The starting design is a nanobody set against an antibiotic biosynthesis monooxygenase from Microbacterium sp. JB110, which it meets through CDR2 and the neighbouring framework.

Target sequence: MLAITTRRPSSLAGCATRRDAAMADHGTAGVLTAVVTMTVKPDREEDYLAFVTGVMETVHREEPDVLLYVMHRHPQLPHTFVWVERYASRAALEAHSGSVHMAAAFQELPQFLTAPPEILELEQSLPA

Starting nanobody: EVQLVESGGGLVQAGGSLRLSCVASGITGERINAAWYRQPPGNERDWVATIIGQYKLNADSVKGRFTVSRDNAKNTLYLQMNSLEPEDTATYYCWDSDSKIWGQGTLVTVSS

Predicted complex (target, then binder):
């Protein structure tokens, strides 16, 4: 759902020494990825899905520097959803996390959850 | 090498307040990334509250009564607990999601 800068991801500096400039110049420098896992109350799953659909639509409409904002059902764990989010820059992530619509969303989100959201923030350092 | 130390628990009358602290050491990030859980006697450990960036999230059972906060300069996470009820009796734990380390816990007993 929401990616927040709680810690920096590790770099692959030793791995990329020969080709760093060429690969970074492909437009991947500064792009951030967040993987957010949400564990939802079983009896609130439909309400959660309706709620986060609205959040997703608002992000797609209002935040052009959010490059990807998509939810997946976990393939093994019940009532568990995984968001993959990509931001063009640290500034894009900060604009997203500081927006009025995300503040409103975070006020409502806990009613659906059995655990805190788990957030893994990643910095893309090599092209896909 | 990450360590979390909770404090501030004790015996309090129903309707009372307590403030818990969780002091972190050995963390590798720029700020403490921790959450509060509690384990009532004879029960499983339940989520209570967490901070994600600037947002404070509370489980439904404590919404409006508990407030989580953070002092990054002291690497400390706080839990202000107001309007305590006997059902809040539990050992309260701090959890660091980055290192997967629990603190030792601090006991809160709320008497009727």
């Amino acid at each position: 759902m929401l990616a927040i800068t709680t810690r920096r991801p590790s770099s692959l500096a030793g791995c990329a020494t020969r080709r760093d400039a060429a690969m970074a110049d492909h437009g991947t420098a500064g792009v951030l990825t967040a993987v957010v896992t949400m564990t939802v109350k079983p009896d609130r799953e439909e309400d959660y899905l309706a709620f986060v659909t609205g959040v997703m639509e608002t992000v797609h409409r209002e935040e052009p520097d959010v490059l990807l904002y998509v939810m997946h059902r976990h393939p093994q764990l019940p009532h568990t959803f995984v968001w993959v989010e990509r931001y063009a820059s640290r500034a894009a992530l900060e604009a997203h996390s500081g927006s009025v619509h995300m503040a409103a969303a975070f006020q409502e989100l806990p009613q659906f959850l059995t655990a805190p959201p788990e957030i893994l923030e990643l910095e893309q350092s090599l092209p896909a | 090498e990450v360590q979390l130390v909770e404090s501030g628990g004790g015996l309090v009358q129903a309707g009372g307040s307590l403030r818990l602290s969780c002091v972190a050491s050995g963390i590798t990030g720029e700020r403490i990334n921790a959450a509060w859980y509690r384990q009532p006697p004879g029960n499983e450990r339940d989520w209570v509250a967490t901070i994600i960036g600037q947002y404070k999230l509370n489980a439904d059972s404590v919404k409006g009564r508990f407030t989580v906060s953070r002092d990054n300069a002291k690497n400390t996470l706080y839990l202000q607990m107001n309007s305590l009820e006997p059902e809040d009796t539990a050992t309260y734990y701090c959890w660091d999601s980055d290192s997967k380390i629990w603190g030792q816990g601090t006991l809160v007993t709320v008497s009727s």

All structures and outcomes here are computed, so any effect on binding is a model's plausible estimate and not a measurement. Residues are numbered sequentially along each chain, without an antibody numbering scheme.

The nanobody's Y37, W47 and T50 gather around P116 in a target loop, with W47 also touching A115. Its I52 lies against target P117 and I119, and its L57 against F106, P110 and P117. Binder Y55 rests on the target's helical residues S97, A103 and F106 and hydrogen-bonds to the backbone of S97, while binder D60 forms a salt bridge with target K41. Each candidate is compared with the parent sequence, meaning the best design up to that point.

T50S/D98E is superior by the score. In CDR2, serine gives up a methyl group but stays against target P116. In CDR3, where aspartate had no stable partner, the longer glutamate reaches target R8 and forms a salt bridge. That charge pair is a plausible source of the gain, but neither change is tested alone. Both enter the parent sequence.

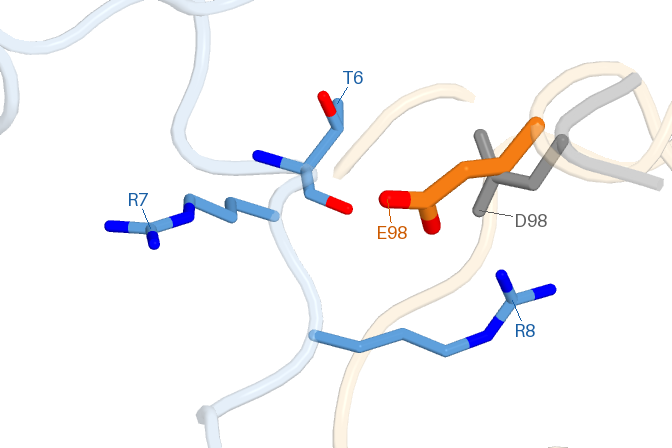
D98E near target T6, R7 and R8, with the old side chain in gray, the new one in orange and target residues in blue. These views use one predicted model apiece and draw its polar contacts as dashes; some don't hold up in repeat predictions, and the text doesn't count them.

With Y55H, the score is essentially unchanged. Histidine keeps the hydrogen bond to the target's S97 backbone and the contacts with L2 and F106, but the smaller ring no longer packs against S97 or A103. Elsewhere, binder K63 gains a hydrogen bond to the backbone of target Q107, while W47 leaves target T114 and S50 leaves P116. Gains and losses may cancel, and tyrosine stays.

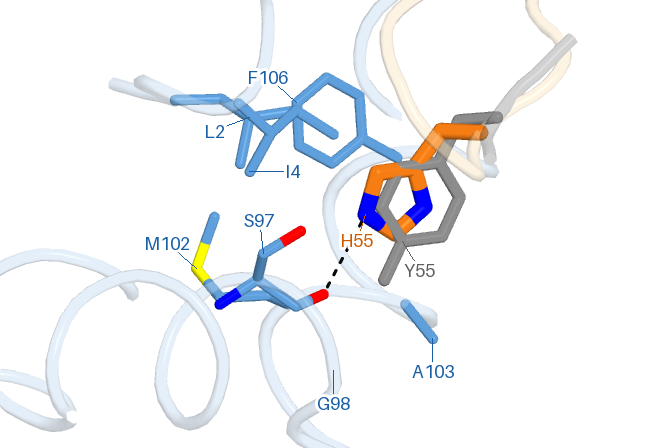
Y55H with target L2, S97, A103 and F106.

R31H/L57K is far inferior by the score. The model cannot place this candidate reliably, so there are no new contacts to read. R31, in CDR1, only grazed target T6 and R8, whereas L57 sat among F106, P110 and P117. A charged lysine on that nonpolar patch is the likelier culprit, though the pair cannot be separated.

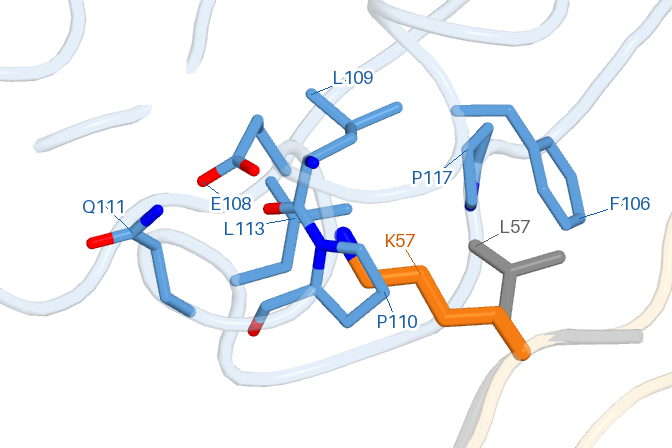
L57K, with the variant laid onto the earlier pose, near target F106, P110 and P117.

S50D/L57I also scores as far inferior, again without a trustworthy pose. Aspartate would bring a charge up to target P116, which cannot compensate it. Isoleucine stays nonpolar but branches nearer the backbone than leucine, and may fit poorly among target F106, P110 and P117. Either change could be responsible.

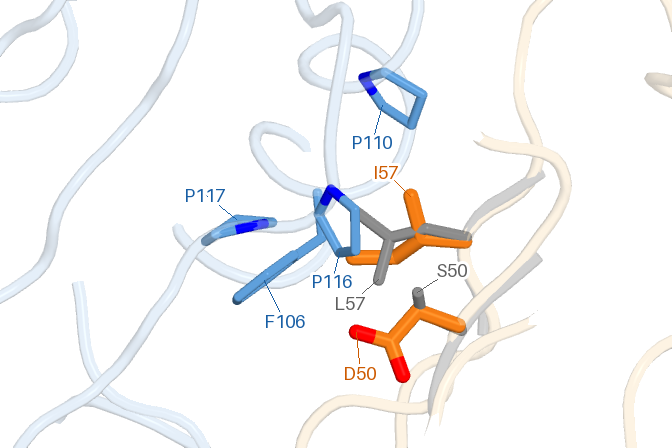
L57I and S50D with target F106, P110, P116 and P117.

G53Y gives a candidate that is superior by the score. The CDR2 glycine only brushed target I4. Tyrosine lays a ring against A3, L93 and S97 of the target and hydrogen-bonds to E121. Binder I32 now packs against E121 too, although W47 loses target T114. The new side chain appears to fill unused space while supplying a polar partner for the glutamate, and it joins the parent sequence.

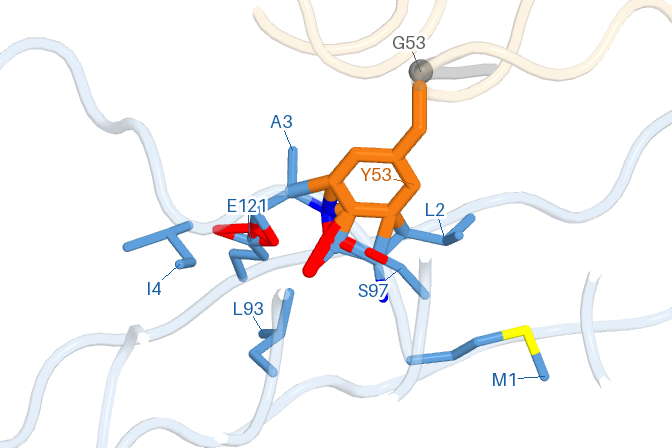
G53Y with target A3, I4, L93, S97 and E121.

The score rates Y55L/S97Y far inferior. Leucine at binder position 55 keeps only target F106, losing A103 and both the packing and the hydrogen bond at target S97. The nanobody's own S97, in CDR3, hardly met target E118, and its tyrosine replacement hydrogen-bonds to the P117 backbone. The nanobody shifts, its R31 pairing with target E94 and its I32 leaving E121. The new polar contacts seem not to repay the losses, but the blame cannot be divided.

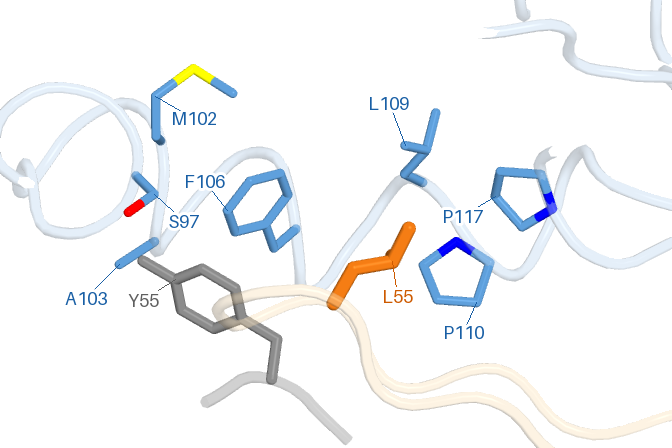
Y55L with target S97, A103 and F106.

G26A makes no real difference to the score. This CDR1 position has no lasting contact with the target as either glycine or alanine, so the added methyl presumably has nothing to act on. The parent sequence stands.

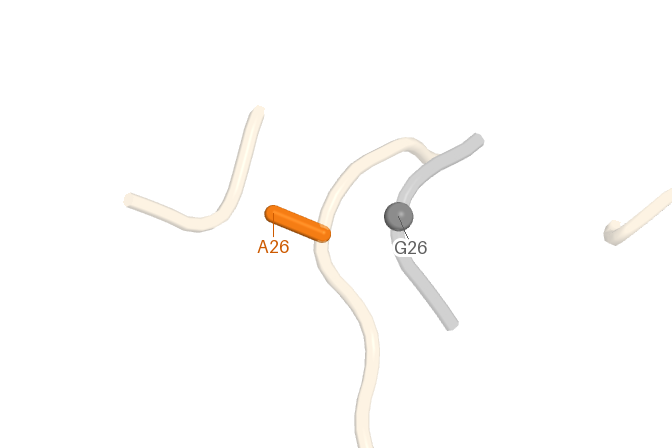
G26A, with no target residue close enough to be drawn.

S97V, in the nanobody's CDR3, is inferior by a wide margin. Valine packs against target E118 and I119, where serine scarcely reached E118, but the pose moves. Binder A35 meets target P116 and binder Q54 hydrogen-bonds to target S97, while I32 loses E121 and binder E30 comes close to the like-charged target E94. A local gain in packing can apparently cost a better overall placement.

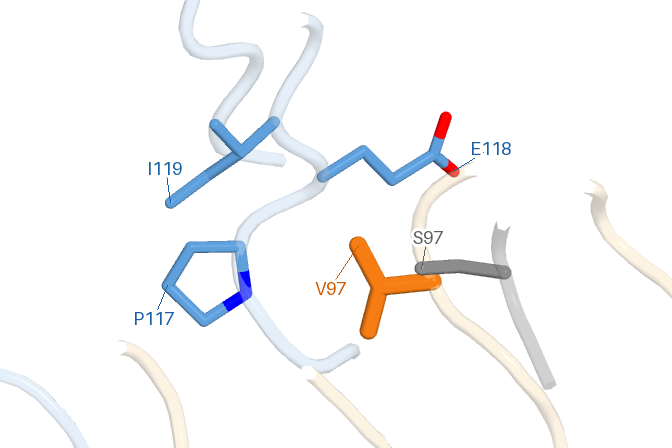
Binder change S97V with target P117, E118 and I119.

Y53G/Y55L is far inferior to the parent sequence by the score. Removing both tyrosines removes their hydrogen bonds to target E121 and the S97 backbone. Glycine merely brushes target I4, and leucine lies against L2, I4 and F106. The nanobody slides, with I32 trading target E121 for T6 and I52 picking up I4. Undoing G53Y probably explains part of the drop, and the leucine's share is unknown.

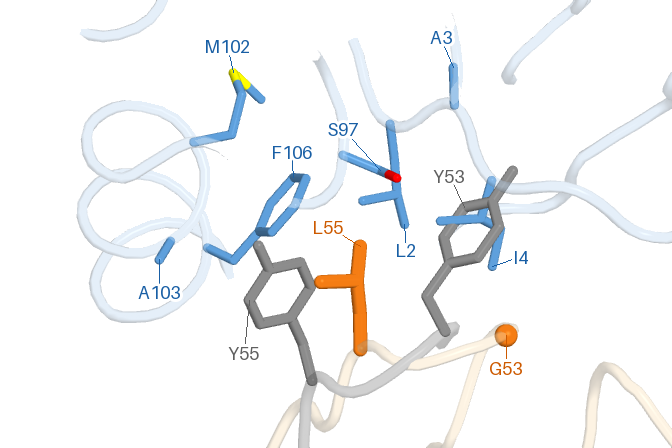
Y55L and Y53G with target L2, I4, S97 and F106.

Y55N scores about level with the parent sequence. Asparagine gives up packing against target S97 and A103, but keeps F106 and the hydrogen bond to the S97 backbone. Binder N33 adds a hydrogen bond to the target's P117 backbone, and Q54 both packs against and hydrogen-bonds to target S97. A large ring seems dispensable here when the polar contact survives. The change is not carried forward.

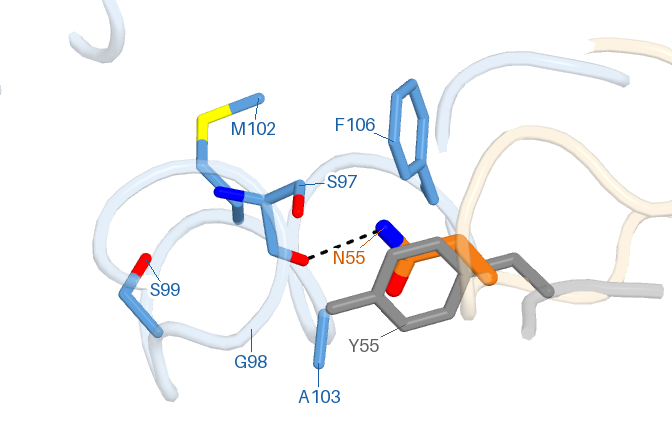
Y55N with target S97, A103 and F106.

By the score, Y53F is far inferior. Only a hydroxyl is removed, yet the hydrogen bond to target E121 goes, the ring leaves A3, L93 and S97 for I119, and binder I32 loses E121. This suggests that the hydroxyl holds the ring in place.

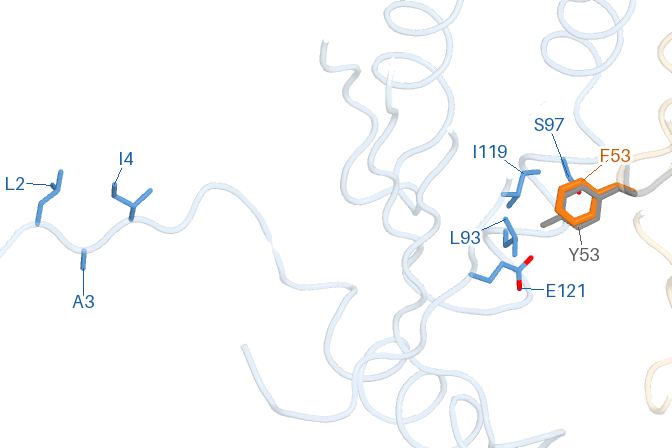
Y53F with target A3, L93, S97, I119 and E121.

I32T is inferior by the score. In CDR1, isoleucine packed against I119 and E121 on a target strand, and threonine makes no lasting contact. The shorter, more polar side chain probably cannot cover that surface.

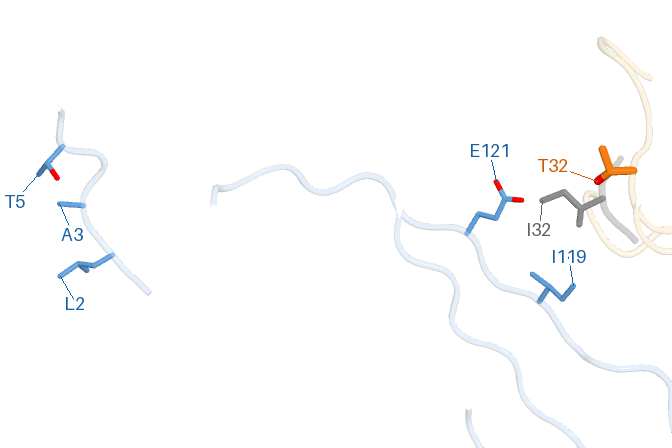
I32T with target I119 and E121.

Y55F likewise yields an inferior score. Phenylalanine keeps the packing against target S97, A103 and F106 and adds M102, but the hydrogen bond to the S97 backbone is gone. Since asparagine holds level with less packing, the polar contact appears to matter more than bulk.

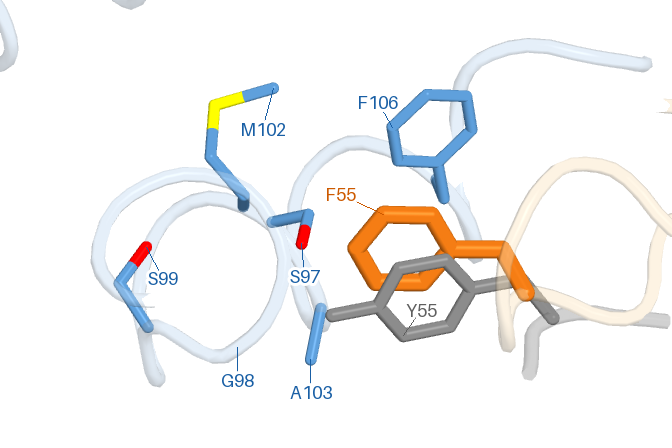
Y55F with target S97, M102, A103 and F106.

L57Y proves far inferior by the score. Tyrosine keeps target F106 and reaches A103, but abandons P110 and P117. The pose shifts, and binder Y55 loses its hydrogen bond to the target's S97 backbone. The ring is probably too large for the space leucine occupies.

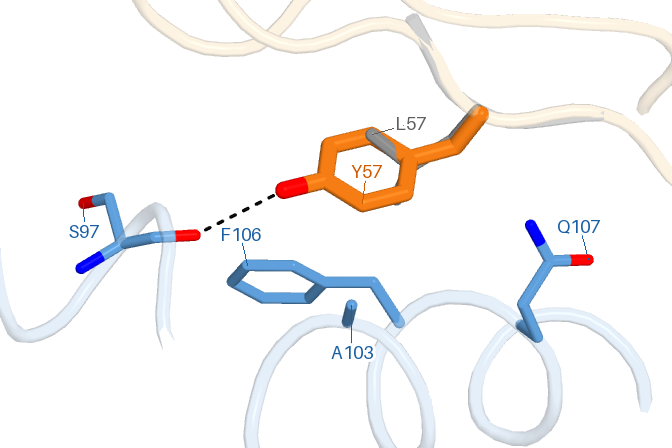
L57Y, with the old binder laid onto the new pose, near target S97, A103, F106 and Q107.

For Y53I, the score is again far inferior. Isoleucine touches target I119 in place of A3, L93 and S97, and cannot hydrogen-bond to E121. The nanobody moves, bringing Q54 against target S97 and taking I32 off E121. As with phenylalanine, nonpolar bulk seems no substitute for a hydroxyl-bearing ring.

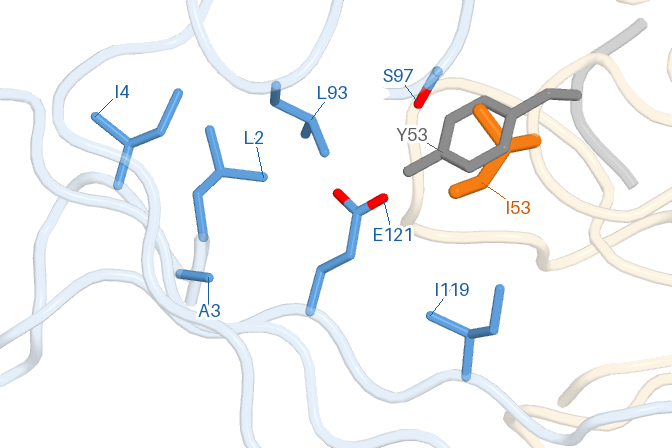
Y53I with target L93, S97, I119 and E121.

N33S/N58Y leaves the score about where it was. Serine in CDR1 loses asparagine's packing against target I119, while CDR2 position 58 only skims target P110 with either side chain. Both positions look tolerant, unless their effects offset each other. Neither change is kept.

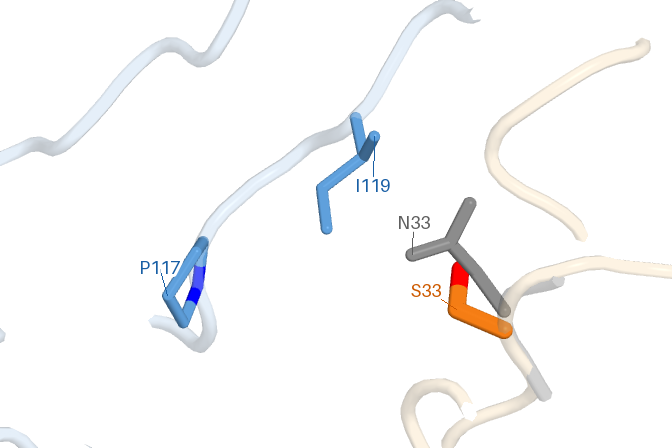
N33S with target P117 and I119.

Y55H, now made on a parent sequence carrying Y53, is superior by the score and is adopted. Histidine retains the hydrogen bond to the target's S97 backbone and the packing against A103 and F106, giving up only the packing against S97 itself. These contacts do not explain the gain. The same change was neutral earlier, so a compact polar ring may fit better once Y53 also lies against target S97.

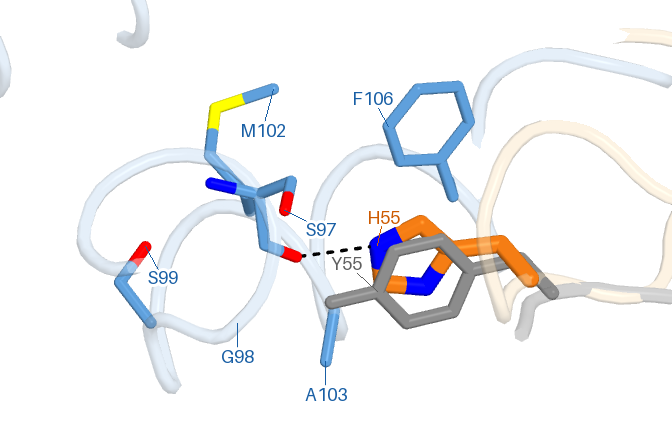
Y55H with target S97, G98, A103 and F106.

The best design overall is T50S/G53Y/Y55H/D98E. It is far superior to the start by the score, and its interface is predicted with confidence.

Final nanobody: EVQLVESGGGLVQAGGSLRLSCVASGITGERINAAWYRQPPGNERDWVASIIYQHKLNADSVKGRFTVSRDNAKNTLYLQMNSLEPEDTATYYCWDSESKIWGQGTLVTVSS

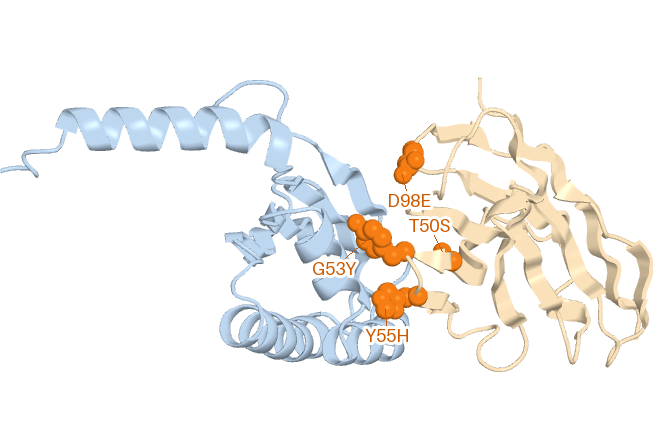
The whole final complex, with the target in pale blue, the binder in pale orange and side chains that differ from the start as orange spheres.

For this target, the predictions favor a nonpolar centre bordered by well-placed hydrogen bonds. Binder Y37 and W47 cover the target loop around P116, while I52 and L57 cover F106 and P117, with leucine preferred at 57. Position 53 calls for tyrosine, which lies against target L93, S97 and I119 and hydrogen-bonds to E121, with I32 packing alongside. Position 55 calls for a polar side chain that preserves the hydrogen bond to the target's S97 backbone and touches F106, and histidine does best beside Y53. Binder N33 and Q54 add hydrogen bonds to the target backbone, and D60 pairs with target K41. S50 and E98 are favored only as a pair, and neither is among the final model's main contacts.

The predictions argue against purely nonpolar side chains at binder positions 53 and 55, threonine at 32, a large ring at 57, and replacing the binder's S97 with something bulkier. Charges at 50 or 57 are also suspect, although both were tried only alongside another change.